Fitting a minibinder to an anti-anti-sigma factor

A protein surface that mixes oily and charged side chains poses a double problem. A binder has to cover the nonpolar parts closely, yet any charge it shields from water needs a new partner. The anti-anti-sigma factor from Saccharopolyspora presents such a surface, with methionine, valine and leucine lying among acidic and basic residues.

The target sequence is: MPFAEFGRTEVPAPRTERSAEDLAPKAEKLSLRTTRPAPGVIVIEAAGILDMNSATQFAEAVRAHLTAATRTAVLDLSGLSFLSTDGVVVLMEAGHRALMRQANLVLVSQNRIVDRLLGILDITDRFTYASTADAAISAADATPALGEPVSRL

The starting design, an 88-residue helical minibinder, is: PTRAERGAYRFLELLVAVFKRWVEEVEADPDAKAQVEGLLDGLREFEKVFKKFLENNGFSEEEVRGFLREFRRRMRPYVERLIRIRNA

Predicted complex (target, then binder):
Amino acid sequence: MPFAEFGRTEVPAPRTERSAEDLAPKAEKLSLRTTRPAPGVIVIEAAGILDMNSATQFAEAVRAHLTAATRTAVLDLSGLSFLSTDGVVVLMEAGHRALMRQANLVLVSQNRIVDRLLGILDITDRFTYASTADAAISAADATPALGEPVSRL
Amino acid sequence: PTRAERGAYRFLELLVAVFKRWVEEVEADPDAKAQVEGLLDGLREFEKVFKKFLENNGFSEEEVRGFLREFRRRMRPYVERLIRIRNA
């Protein structure tokens, strides 16, 4: 079963089947989950490995879910076990896409692997951070003080 | 070419491909002129990231300079497209 289909129980509708996971020998690559906890707020949770092989999957999820209606996109990277420089570039691409949509991008990176690589590449200050996804959601529901937009860079 | 050099060229190709896509998206945007400075800032960050990547992978100062010249050479056509939008 693909990771996305592990929820709940195995439905008996197909008698026998081969999951997509059986056809993808590198199945432990990247797992993504998207939620919409508030109007104009999306949360994309990433777990596993974000590298050259999974970067396209991540970028496509951002493009699909970061729309004109989005005010804030929260990327929760706390579940990543590995991040390559290719992964960092797609994070920078997500920031650019948020800028084009006039949306705020917030990273939840409570993850030493992520923080270390961003620091090694000297781009820590390029992103807006929240300590948790809940904190990012709460900040997104609050009107920016006196009309100051959240980061637009 | 060494394994490190192949990695550097692959990373450079990725950066160029991403920046090219950013420029194309801005060209199609009705607010293109307002976004040009943000893209130019992003390009400066790409150069910094590439330089840090090269230094962390043990390239000499001469080799880093060579890769940065190639970075700038490959990015030039897209920078020129952005400048034309800004000046329009």

All structures and binding changes here are computed predictions, and none has been confirmed by measurement. Binder residues are spelled out in full, while target residues take three-letter names.

If tryptophan 22 is changed to tyrosine, the binder is predicted to bind far worse. In the starting design, this tryptophan in helix 1 lies against the target's Glu93 and His96. The variant cannot be placed on the target with confidence, so there are no new contacts to compare. The broad double ring plausibly supplies a fit that tyrosine cannot, and the starting design stays.

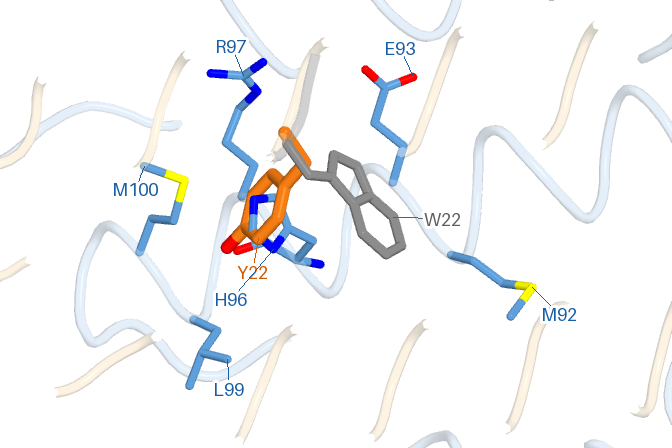
Tryptophan 22 to tyrosine, laid onto the earlier pose near Met92, Glu93 and His96, with the old side chain gray, the new one orange and target residues blue. These views use one predicted model apiece and draw its polar contacts as dashes; the text counts only contacts that most of the models share.

Next comes a variant carrying glutamine 35 to lysine, glutamate 45 to leucine and asparagine 56 to histidine, which is predicted to outperform the starting design by a wide margin. All three sit in helix 2. Leucine 45 gives up a salt bridge to Arg126 but still rests against that residue, and also reaches the nonpolar Met92 and Ile123. Lysine 35 keeps the contact with Met100 and adds a hydrogen bond to its backbone, while histidine 56 stays on Ile120 but loses a backbone hydrogen bond.

The binder also shifts, bringing valine 26 onto Met100, lifting leucine 15 and valine 18 off Val89, and breaking the salt bridge from glutamate 25 to Arg97. Better nonpolar coverage is a reasonable explanation, though no single replacement can take the credit. All three are carried forward.

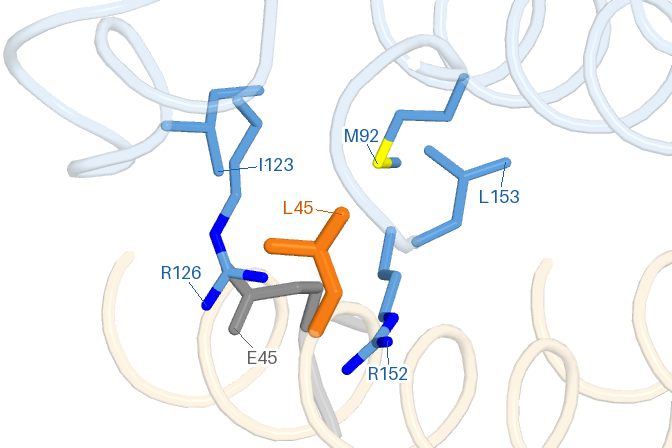
Glutamate 45 to leucine, with the target's Met92, Ile123 and Arg126.

The binder bearing aspartate 41 to isoleucine, glycine 42 to valine and leucine 43 to phenylalanine is expected to engage the target less tightly than the best design so far. None of these helix 2 positions has a stable target contact beforehand. Afterward, isoleucine 41 grazes Arg126, Ser151 and Arg152, valine 42 meets Leu153, and phenylalanine 43 still has no partner. Glutamate 25 also regains Arg97, so the contacts do not explain the loss.

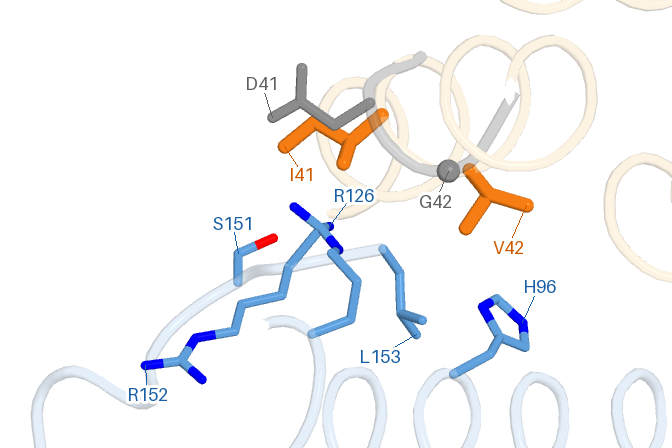
Aspartate 41 to isoleucine and glycine 42 to valine, with the target's Arg126, Ser151, Arg152 and Leu153.

With tryptophan 22 to leucine, aspartate 41 to glutamate and lysine 52 to methionine installed, the design is predicted to be an inferior binder. Leucine 22 still touches Glu93 and His96 but misses Met92, which the tryptophan reaches in the best design so far. Glutamate 41 stays off the target, and methionine 52 keeps the lysine's contacts with Leu121 and Asp122. A shifted pose restores helix 1 contacts with Val89 and Arg97. The smaller side chain at 22 is a natural suspect, given the tyrosine result, but its effect is not isolated here.

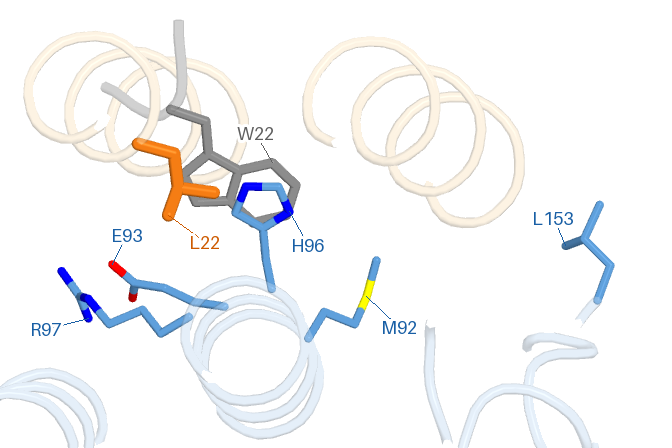
Tryptophan 22 to leucine, with the target's Met92, Glu93 and His96.

Between the best design so far and the aspartate 41 to valine variant, neither is predicted to be the better binder. The pose moves, but neither side chain holds a contact with the target, which may be why removing the charge matters little. Aspartate stays.

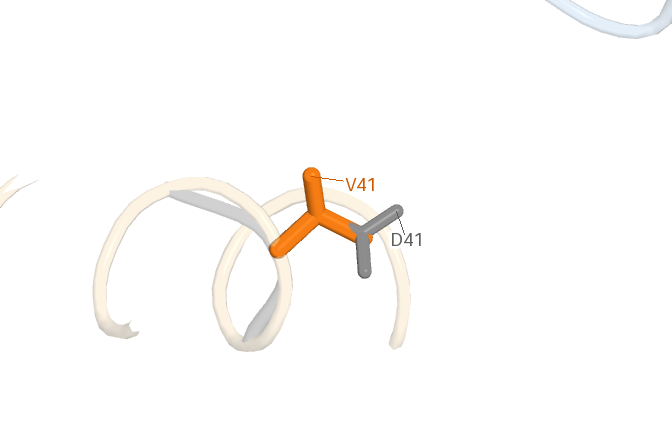
Aspartate 41 to valine, with the old binder laid onto the new pose and no target residue close enough to draw.

Predicted binding by the variant with glycine 42 to alanine, leucine 45 to phenylalanine and phenylalanine 46 to methionine trails far behind that of the best design so far. Position 42 remains out of contact, 45 still meets Met92, Ile123 and Arg126, and 46 still meets Met92. As the binder shifts, lysine 48 loses its salt bridge to Asp122 and aspartate 41 gains one to Arg126. The new shapes may fit less well around Met92, but the contacts hardly account for so large a drop.

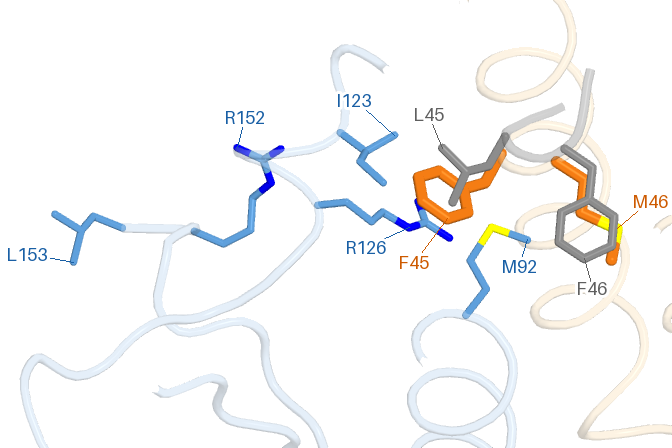
Leucine 45 to phenylalanine and phenylalanine 46 to methionine, with the target's Met92, Ile123 and Arg126.

If leucine 14 is changed to alanine, the binder is expected to bind worse. The leucine extends from helix 1 onto Asp86 and Val89, which alanine's lone methyl group only brushes. The pose changes too, separating valine 18 from Glu93, valine 26 from Met100 and leucine 45 from Ile123. This suggests that the leucine's bulk helps seat both helices.

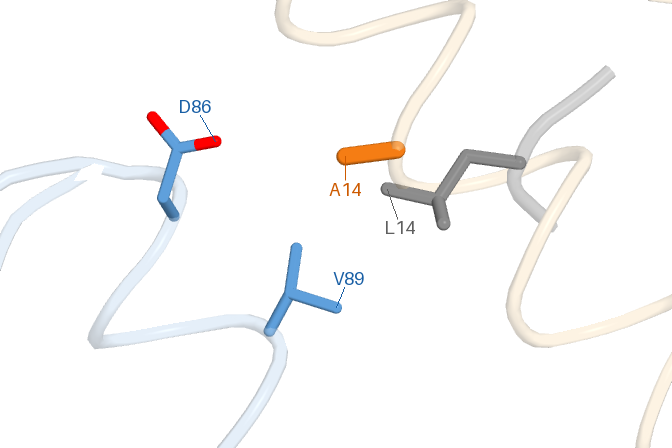
Leucine 14 to alanine, with the target's Asp86 and Val89.

Next comes the binder carrying leucine 43 to valine, which matches the best design so far in predicted binding. Neither residue makes a lasting target contact, and a lost contact between valine 49 and Leu121 has no evident cost. Leucine stays.

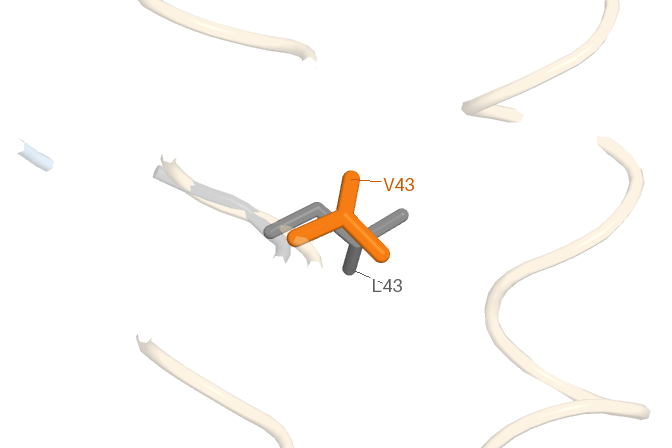
Leucine 43 to valine, with no target residue close enough to draw.

The binder bearing phenylalanine 53 to valine is predicted to engage the target more tightly than the best design so far. The phenylalanine, in helix 2, rests on Thr85, whereas the valine touches both Thr85 and the loop residue Phe6. In the adjusted pose, alanine 8 and phenylalanine 11 also meet Phe6 and leucine 15 returns to Val89, although valine 49 loses Leu121. The smaller side chain seems to make room for the target's own aromatic ring. Valine 53 is carried forward.

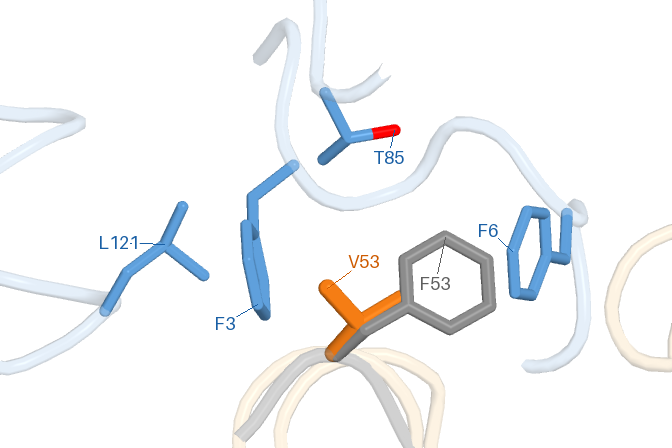
Phenylalanine 53 to valine, with the old binder laid onto the new pose beside the target's Phe3, Phe6, Thr85 and Leu121.

With arginine 10 to leucine, arginine 21 to aspartate and glutamate 63 to aspartate installed, the design is computed to be a far inferior binder. In helix 1, arginine 10 lies against Met52 and forms a salt bridge with Asp86, while arginine 21 forms one with Glu93. Their replacements keep none of these contacts. Position 63, in helix 3, is off the interface either way, so the lost arginine contacts are the likely cause.

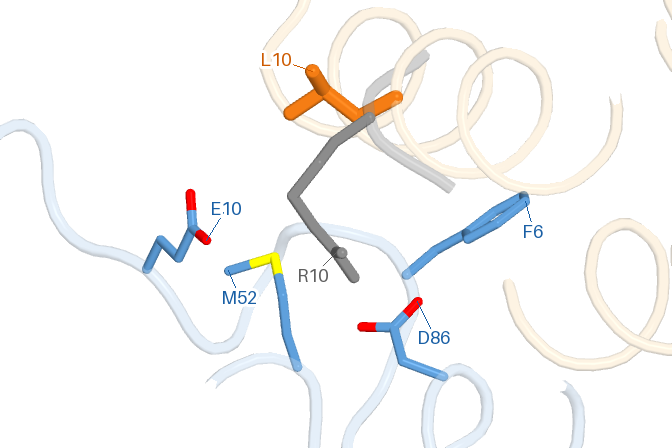
Arginine 10 to leucine, with the target's Phe6, Glu10, Met52 and Asp86.

Between the best design so far and the variant with only arginine 10 to leucine, the better predicted binder is the former, by a long way. The contacts with Met52 and Asp86 vanish again, and histidine 56 loses touch with Phe3. This replacement is thus enough for a large loss, presumably because leucine has neither arginine's reach nor its charge. The separate worth of arginine 21 remains unknown.

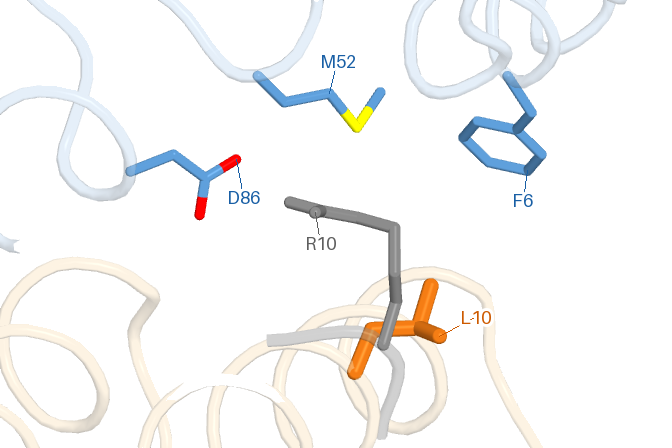
Arginine 10 to leucine, with the target's Phe6, Met52 and Asp86.

Predicted binding by the leucine 39 to threonine variant surpasses that of the best design so far. Both residues sit against His96 from helix 2, but threonine, with its hydroxyl group, also makes a hydrogen bond to it. Elsewhere, phenylalanine 46 gains Val89, while alanine 8 and asparagine 57 lose their contacts with Phe6. Giving the histidine a polar partner probably helps, and threonine 39 is carried forward.

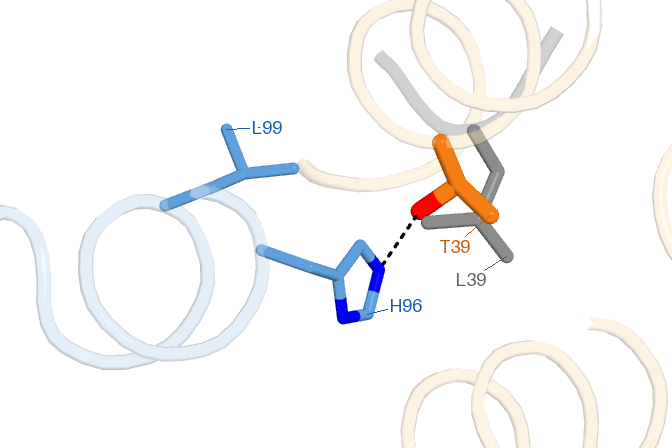
Leucine 39 to threonine, with the target's His96 and Leu99.

If valine 49 is changed to tyrosine, the binder is predicted to bind worse. In the best design so far, this helix 2 valine nestles among Met92, Leu121 and Ile123. Tyrosine keeps Met92 but trades the other two for Thr85 and Val88, hydrogen bonding to the Thr85 backbone. Glycine 38 gains a backbone hydrogen bond to Arg126, and lysine 52 reaches Ile120. These additions apparently do not repay leaving the nonpolar patch.

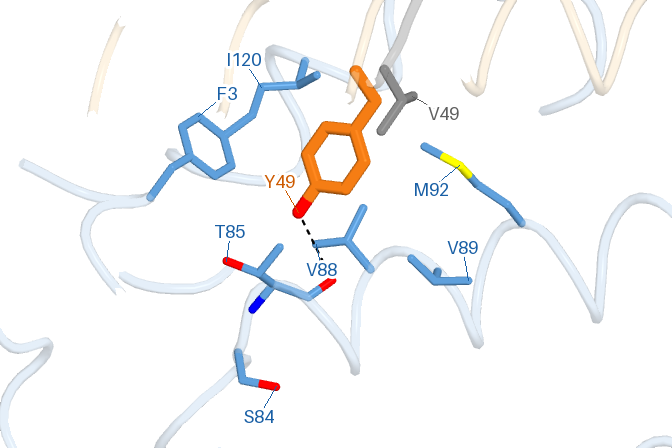
Valine 49 to tyrosine, with the target's Thr85, Val88 and Met92.

Next comes the binder carrying leucine 45 to tyrosine, which is predicted to match the best design so far. Tyrosine keeps the contacts with Met92, Ile123 and Arg126, and also touches and hydrogen bonds to Asp125. That bond may merely replace bonds to water. Leucine stays, but the tolerance for a ring cautions against blaming phenylalanine 45 alone for the earlier drop.

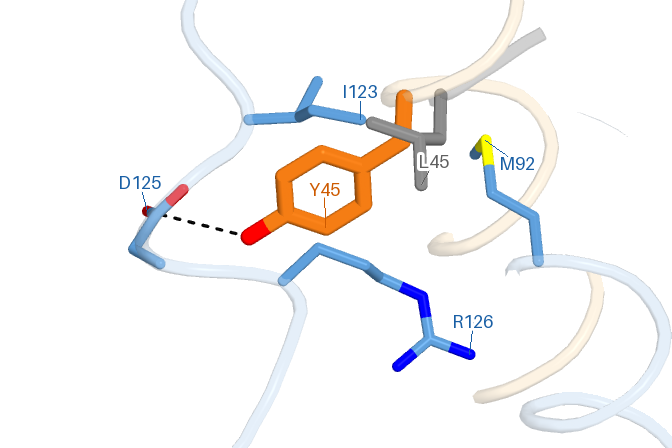
Leucine 45 to tyrosine, with the target's Met92, Ile123, Asp125 and Arg126.

The binder bearing phenylalanine 11 to isoleucine is expected to engage the target about as tightly as the best design so far. This helix 1 position keeps Thr85 and exchanges Val89 for Phe6, while asparagine 57 gains a hydrogen bond to the Glu5 backbone. One nonpolar contact seems to stand in for another, and phenylalanine stays.

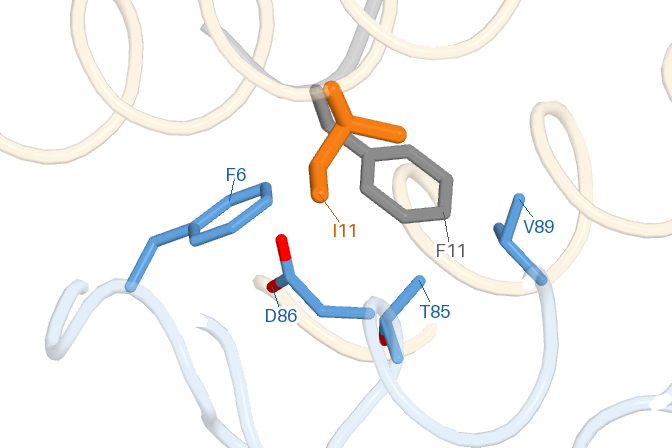
Phenylalanine 11 to isoleucine, with the target's Phe6, Thr85 and Val89.

The best design overall combines glutamine 35 to lysine, leucine 39 to threonine, glutamate 45 to leucine, phenylalanine 53 to valine and asparagine 56 to histidine. It is predicted to bind far better than the start, and its interface is modelled with confidence.

Its sequence is: PTRAERGAYRFLELLVAVFKRWVEEVEADPDAKAKVEGTLDGLRLFEKVFKKVLEHNGFSEEEVRGFLREFRRRMRPYVERLIRIRNA

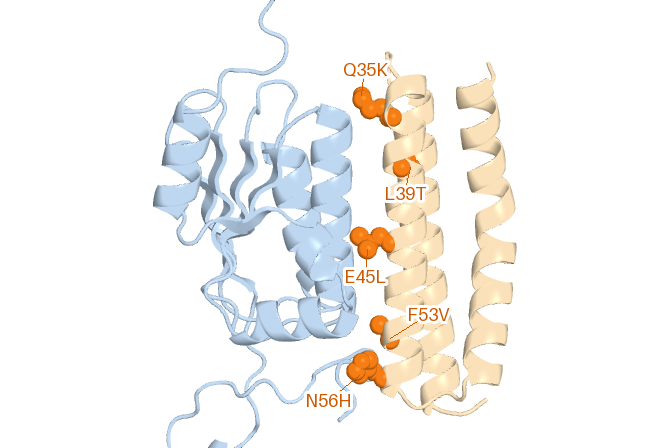
The whole final complex, with the target pale blue, the binder pale orange and the side chains that differ from the start as orange spheres.

For this target, the predictions favor two helices that cover the nonpolar surface around Val89, Met92, Leu121 and Ile123 while pairing with the polar groups beside it. On helix 1, that means a long, positive arginine at 10 for Asp86, a leucine's bulk at 14, and a broad tryptophan at 22 across Met92, Glu93 and His96. On helix 2, they favor a small hydrogen-bonding residue at 39, leucine or tyrosine at 45, and compact valines at 49 and 53. Lysine 35, histidine 56 and the move away from glutamate 45 are supported only as a group.

Positions 11, 41 and 43 tolerate the single replacements tried. The changes predicted to cost binding include removing the arginine at 10, shrinking the side chains at 14 or 22, and putting a large ring at 49, even when it brings a new hydrogen bond.